The target was an archaeal elongation factor 1-beta, or possibly one domain of it: MGEVVASLKLLPAEADTDLEALKKKLAETLPSEVRIYKFEEEPIAFGLKALIAHLVLPEDQTGKMEEVEEAVKKVEGVGEVEVLMVRRF

The starting binder was a nanobody of 116 residues: QLQLVESGGGLVQAGGSLRLSCTASGSVNTWGWFRQGPGKEREFVAVILLRTGLIYYVDSVKGRFTISRDNAKNTLYLQMNSLKSEDTAVYYCAARRYPDIPEQYWGKGTRVTVSS

Folding the sequences together gives this model.
């Protein structure tokens, strides 16, 4: 039926976290029905950057958003996860 | 405008310790320390993301430097132990007030000299 875009802000676990490696690990870890629409990098301060992942997932699957958040939190290199927005695609 | 005032710099022998202080005139969201050694570019030392409590250090100071704060005094500390000559630099306090606003504020710096 419909899809939603979830925008997640990922804070690195370490100052030297390789954001390109992080993007690759996210692509390998996310559930198969979730696709990555795009990535953005956001300066946090002082050269340190957060990774913003815009994910497309099916609307109306119970627990899917929680499953995605937990999967993202477990990726090596992710320190914290913040949901920025969820909107219909 | 946010003001940041550093203190605690000085001359210390290698192996010694110093504690730097930075007092902010208002609320901050991201707060940390940078340094600039002779003939070098300014480099990241340590930062705390206050909303999450995450603390980041440059590898060369891990295990030797510790960032901490006193909320009542609106003051950030950098405890520097086991100092080495390569730690000689002007140390700058730096902060951002809001997570979605890129403006960064810097102190005037405090000089640390580590003699061998």
């Amino acid at each position: 039926m419909g899809e939603v875009v979830a925008s997640l802000k990922l804070l690195p676990a370490e100052a030297d976290t390789d954001l390109e490696a992080l993007k690759k690990k996210l692509a390998e870890t996310l559930p198969s029905e979730v696709r990555i629409y795009k990535f953005e990098e956001e300066p946090i301060a002082f050269g340190l950057k957060a990774l913003i992942a815009h994910l497309v997932l099916p609307e109306d699957q119970t627990g899917k958003m929680e499953e995605v958040e937990e999967a993202v939190k477990k990726v090596e290199g992710v320190g914290e996860v913040e949901v920025l927005m969820v909107r219909r695609f | 405008q946010l003001q940041l005032v550093e203190s605690g710099g000085g001359l210390v022998q290698a192996g010694g310790s110093l504690r730097l202080s930075c007092t902010a005139s208002g609320s901050v969201n991201t707060w940390g320390w940078f340094r600039q050694g002779p003939g070098k570019e300014r480099e990241f030392v340590a930062v705390i993301l206050l909303r999450t409590g995450l603390i980041y250090y440059v590898d060369s100071v891990k295990g030797r430097f510790t960032i901490s704060r006193d909320n009542a005094k609106n003051t950030l500390y950098l405890q520097m132990n086991s100092l080495k000559s390569e730690d000689t630099a002007v140390y700058y306090c730096a902060a951002r007030r809001y997570p979605d606003i890129p403006e960064q504020y810097w102190g005037k710096g405090t000089r640390v000299t580590v003699s061998s």

The site lay across the target's strands and loops. One stretch, Pro43 to Leu48, was mostly hydrophobic and included Ile44, Ala45 and Phe46. Another ran from Lys9 through Leu11 and Pro12 into an acidic loop, Ala13 to Asp16, while a further strand supplied Gly79, Glu80 and Glu82. Numbering is sequential along each chain and follows no antibody scheme. Every structure and every verdict on binding here came from computation, and none was measured.

Round 1 tried Tyr56Glu/Arg96Met, and computed binding went down. A binder ring just past CDR2 became an acid, and a positive charge in CDR3 became a neutral, flexible chain. Neither this variant nor the starting design could be placed reliably on the target, so contacts could not explain the result. The starting design remained the current lead.

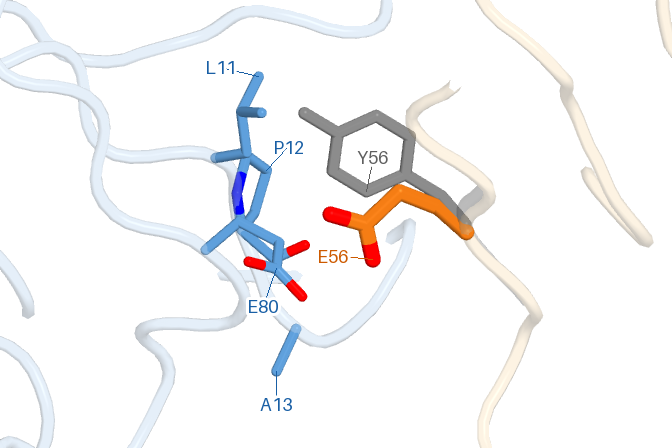
Tyr56Glu near target Leu11, Pro12, Ala13 and Glu80, with the old binder laid onto the new pose, the old side chain in gray, the new one in orange and target residues in blue. In every panel, a dashed line is a polar contact in that particular model; only those that persist from model to model count as bonds in the text.

With Gln104Glu in round 2, the modelled interaction got stronger. The nanobody now settled into a well-defined position, with Glu104 in CDR3 resting against target Phe46. Glutamate is nearly the same shape as glutamine, so the added charge probably mattered, although contact with a phenyl ring did not explain why. This variant became the current lead.

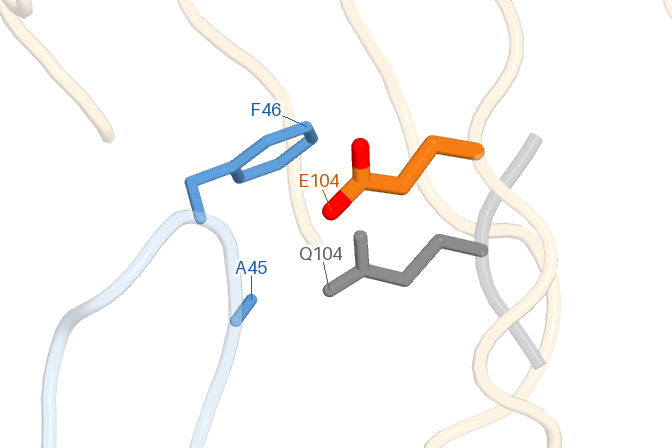
Gln104Glu beside target Ala45 and Phe46.

Round 3 introduced Leu54Asn, which was predicted to bind more weakly. The leucine, in CDR2, had lain against target Leu11 and Glu80, and with asparagine the binding mode became uncertain. A small polar amide was plausibly a poorer cover for the hydrophobic Leu11. The mutation was dropped.

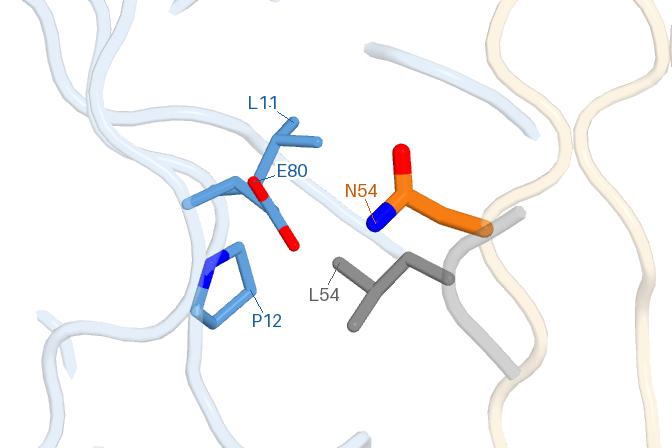
Leu54Asn with target Leu11, Pro12 and Glu80.

In round 4, Ala94Arg/Ala95Ser sent computed binding sharply down. At the base of CDR3, Ala94 had sat against target Phe46 and Ala95 had grazed it, but the variant had no dependable placement. A long, charged arginine may have crowded the space that the ring occupied, though the serine could have contributed too. Both alanines stayed.

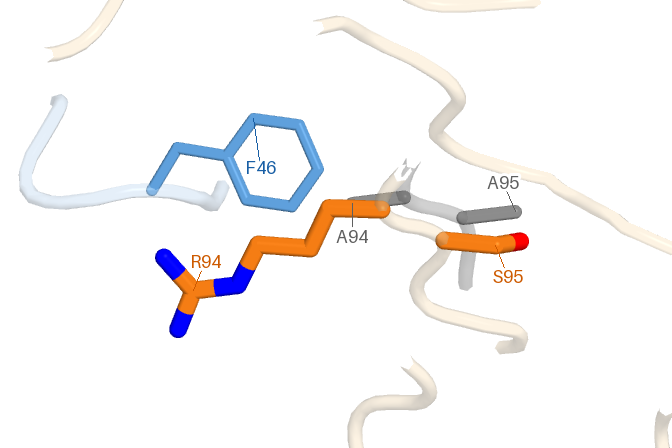
Ala94Arg/Ala95Ser next to target Phe46.

Tyr56Leu, in round 5, made the modelled interaction weaker. In the current lead, the tyrosine hydrogen-bonded to the backbone of target Pro12 and made close contact with Pro12, Glu14, Ala15 and Leu48. With leucine, the nanobody's position was no longer clear. Leucine is hydrophobic but has neither a flat ring nor a hydroxyl, which suggested that a greasy side chain alone was not enough here. Tyrosine was retained.

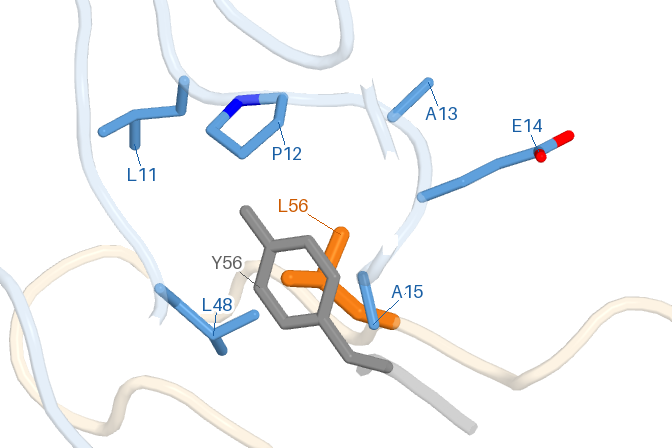
Tyr56Leu among target residues Leu11 to Ala15 and Leu48.

Round 6 brought Thr30Val/Arg96Val, and the nanobody was predicted to bind more tightly. Both positions, one in CDR1 and one in CDR3, touched target Ala45 and Phe46 before and after. The arginine's hydrogen bond to the backbone of target Ile44 disappeared. Giving a nonpolar patch nonpolar neighbours may have outweighed that loss, but neither valine could be credited alone. Both were carried into the current lead.

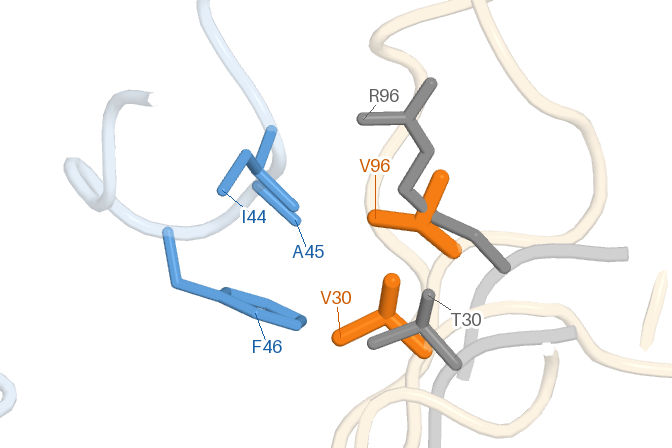
Thr30Val/Arg96Val with target Ile44, Ala45 and Phe46.

The modelled interaction got much weaker with Glu104Trp in round 7. Glutamate had leaned on target Phe46, whereas the tryptophan variant found no convincing way to sit on the target. Aromatic rings often pair well, but this bulky one may not have fitted, and the negative charge was lost with it. The current lead kept Glu104.

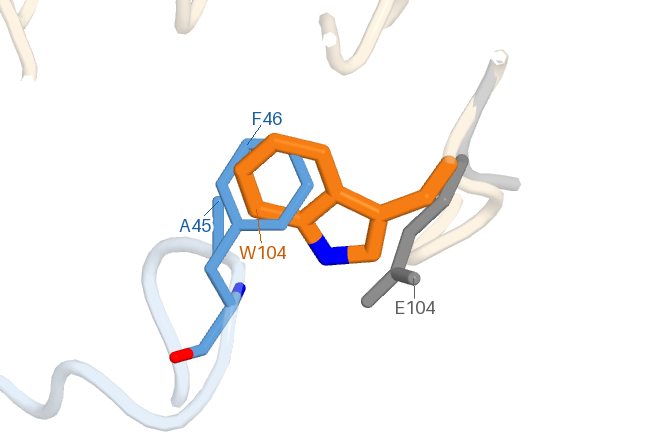
Glu104Trp near target Ala45 and Phe46, with the variant laid onto the earlier design's pose.

Round 8 tested Pro99Ser, and computed binding stayed about the same. Neither residue made lasting contact with the target from this part of CDR3, and the loop apparently tolerated losing proline's stiffness here. The current lead was unchanged.

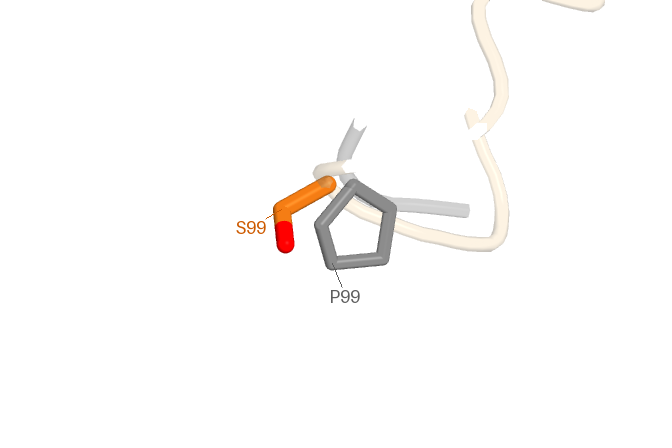
Pro99Ser, with no target residue close enough to be drawn.

In round 9, Trp31Met/Thr52Val/Arg97Thr left the modelled interaction essentially as it was. Binder positions 31 and 97 had no consistent partner on the target in either form. In CDR2, Thr52 had only brushed target Leu11, while valine lay against both Leu11 and Glu80. That fuller contact either added little or was offset by the other two mutations, and none of them was kept.

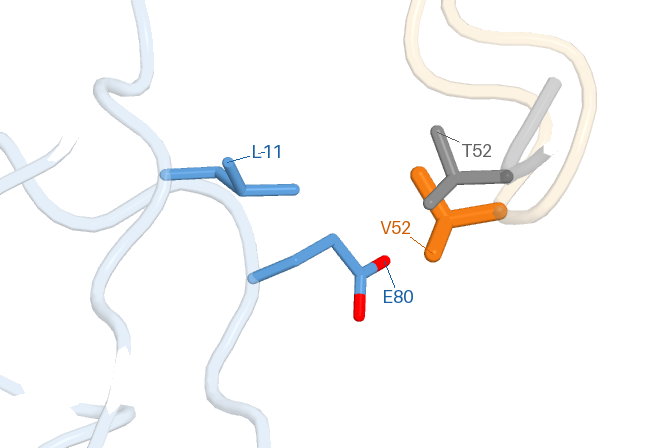
Thr52Val beside target Leu11 and Glu80.

Round 10's Tyr56His was predicted to bind far more weakly. Tyrosine had been hydrogen-bonded to the backbone of target Pro12 and nestled against Pro12 through Ala15 and Leu48. With histidine, no reliable arrangement emerged. Histidine is aromatic and can form hydrogen bonds, but it is shorter and more polar, and it probably could not both cover this surface and reach the backbone. The mutation was set aside.

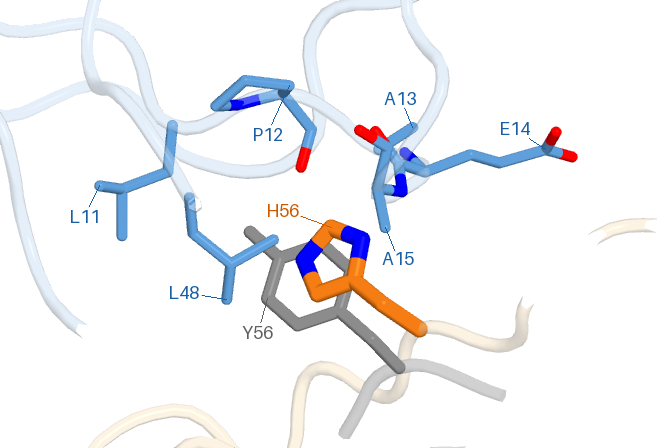
Tyr56His with target Leu11 to Ala15 and Leu48.

Computed binding went down with Leu54Arg/Pro102Tyr in round 11. Where Leu54 had touched target Leu11, arginine kept that contact, extended to Gly79 and Glu80, and hydrogen-bonded to the backbone of Ala13. In CDR3, Pro102 had made no lasting contact, and tyrosine just skimmed target Ile44. These added contacts did not account for the decline, though removing a proline might have loosened the loop. The pair was not adopted.

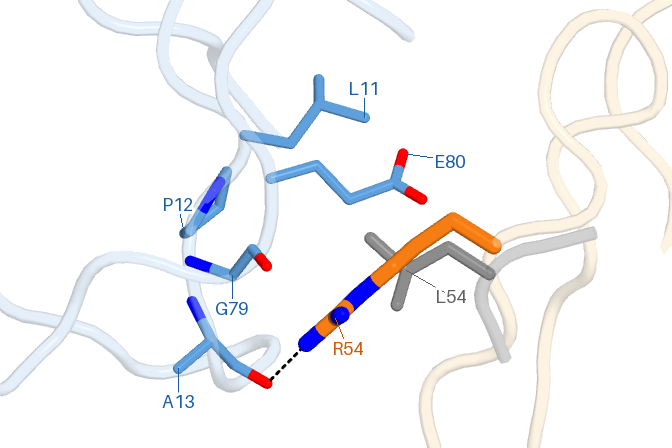
Leu54Arg with target Leu11, Pro12, Ala13, Gly79 and Glu80.

Round 12 paired Thr52Asn/Glu104Arg, and the modelled interaction became far weaker. Asn52 traded threonine's faint touch on target Leu11 for a hydrogen bond to target Glu80, and Arg104 lay against target Phe46 as glutamate had. The contacts showed no obvious cause. A preference for a compact acid at binder position 104 would fit the glutamine, tryptophan and arginine results alike, but the asparagine's share was unknown. The current lead stood.

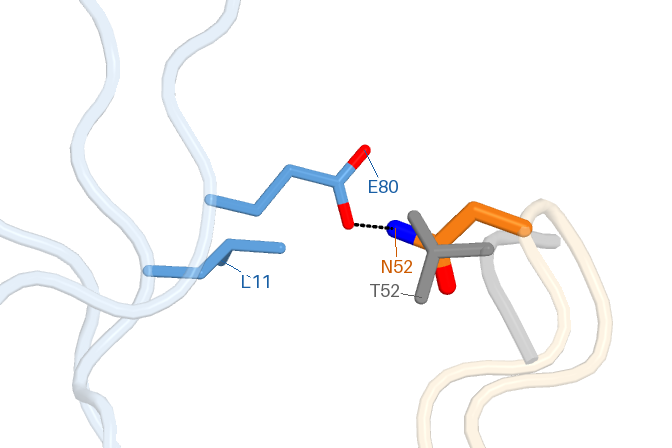
Thr52Asn near target Leu11 and Glu80.

In round 13, Leu54Arg/Ile101Pro/Pro102Tyr was predicted to bind much more tightly. Arg54 again went beyond leucine's contact with target Leu11 to reach Gly79, Glu80 and the backbone of Ala13. Binder positions 101 and 102, previously without a stable partner, now both pressed against target Pro43. The binder's unmutated Tyr98 also gained a hydrogen bond to the backbone of target Ile44.

This variant differed from that of round 11 only by Ile101Pro, so in this background the proline turned a loss into a large gain. Because proline restricts the backbone, it may have held CDR3 in a shape that presented both tyrosines to the target strand. Whether it would have helped alone was not tested. All three mutations entered the current lead.

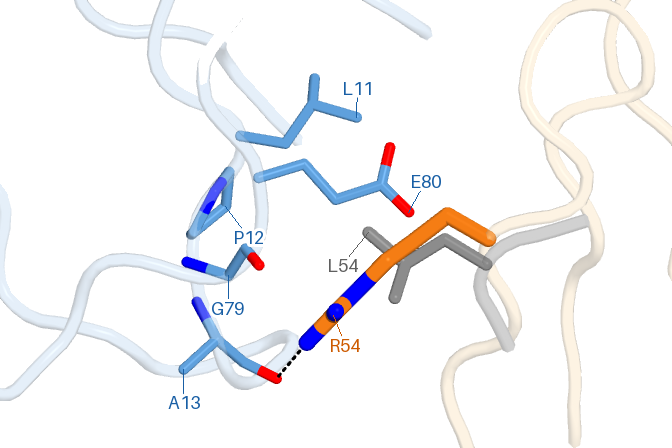
Leu54Arg alongside target Leu11 to Ala13, Gly79 and Glu80.

Round 14 combined Val47Ala/Val96Ile/Tyr98Arg, and computed binding fell steeply. Ala47, in the framework, lost valine's light touch on target Phe46, while Ile96 kept the contacts with target Ala45 and Phe46. Arg98 gave up tyrosine's hydrogen bond to target Ile44 and found no lasting replacement. The binder's Pro101 and Tyr102 both left target Pro43, with Tyr102 shifting to target Ala45 and bonding to the backbone of Phe46. CDR3 seemed to have rearranged unfavorably, but no single mutation could be blamed, and all were discarded.

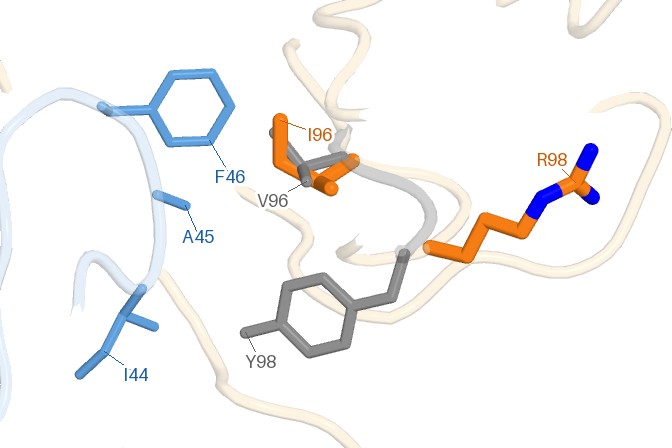
Val96Ile/Tyr98Arg with target Ile44, Ala45 and Phe46.

With Tyr102Ile in round 15, the modelled interaction got weaker. Tyrosine had rested on target Pro43, and isoleucine held no persistent contact. Aromatic faces stack well against proline rings, and a shorter, branched side chain probably could not do that job. Tyr102 stayed in the current lead.

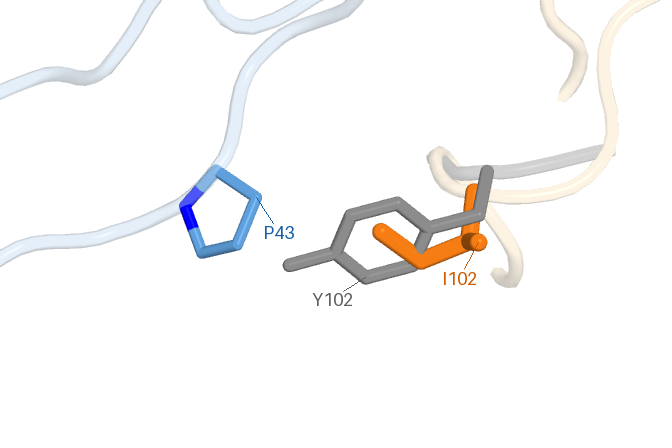
Tyr102Ile beside target Pro43.

Round 16 tried Leu49Lys/Arg54Leu/Tyr56Phe, which was predicted to bind much more weakly. In CDR2, Leu49 had bridged target Leu11 and Ile44, whereas lysine touched only Ile44. Leu54 still met target Leu11 and Glu80 but lost Gly79 and the hydrogen bond to Ala13. Phe56 covered much the same surface as tyrosine, yet had no hydroxyl to bond to the backbone of target Pro12. The missing hydrogen bonds and a charge beside hydrophobic residues were all plausible costs, and their effects could not be separated. The variant was not kept.

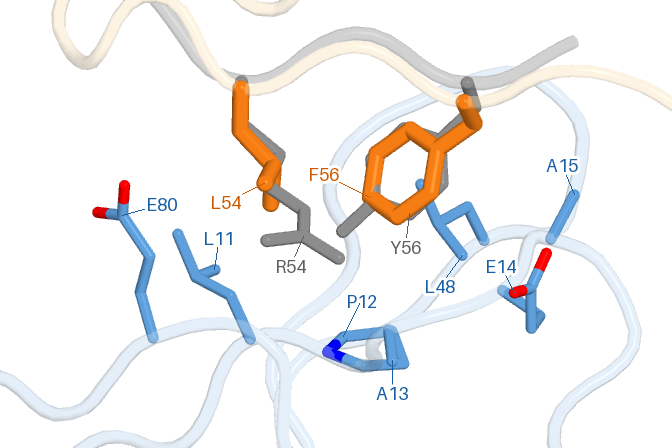
Arg54Leu/Tyr56Phe with target Leu11 to Ala15, Leu48 and Glu80.

The best design overall was the one from round 13, which carried Thr30Val/Leu54Arg/Arg96Val/Ile101Pro/Pro102Tyr/Gln104Glu. It was predicted to bind far more tightly than the starting nanobody, with a confidently modelled interface. Its sequence was: QLQLVESGGGLVQAGGSLRLSCTASGSVNVWGWFRQGPGKEREFVAVILLRTGRIYYVDSVKGRFTISRDNAKNTLYLQMNSLKSEDTAVYYCAAVRYPDPYEEYWGKGTRVTVSS

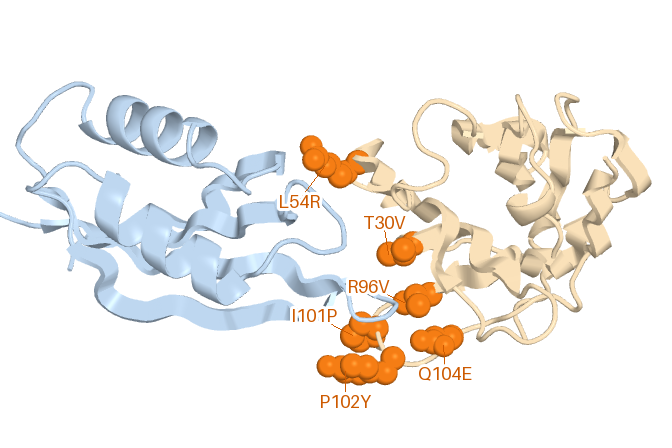
The whole final complex, with the target in pale blue, the binder in pale orange and the side chains that differ from the start as orange spheres.

Against this target, the predictions favored a close-fitting, largely nonpolar surround for target Ala45 and Phe46. The binder supplied compact side chains at Val30, Ala94 and Val96, with the framework rings Phe34 and Trp106 also meeting Phe46. The polar exception was binder position 104, where glutamate fared best of the residues tried. Nearby, the favored CDR3 had Pro101 and an aromatic Tyr102 against target Pro43, with Tyr98 bonding to the backbone of target Ile44.

Across the rest of the site, the predictions favored side chains that combined surface contact with a hydrogen bond to the target backbone. The clearest case was binder Tyr56 at target Pro12. Binder Arg54 did likewise at target Ala13, though its own benefit was never isolated, and it joined the hydrophobic Leu49 in covering target Leu11. Salt bridges linked binder Arg51 to target Glu82 and binder Lys62 to target Glu14. Arg51 also sat near the like charge of target Lys9, as did binder Asp59 near target Glu14 and Asp16, but none of these three binder positions was varied.

The predictions argued against replacing the binder's Tyr56, and against asparagine at 54, isoleucine at 102 or tryptophan at 104. Variants with a new positive charge at binder position 49, 94, 98 or 104 all had much lower computed binding, though each carried other mutations too. Extra contacts alone did not guarantee a predicted gain, and the largest one came when a proline at 101 appeared to seat CDR3 against the target's Pro43 and Ile44.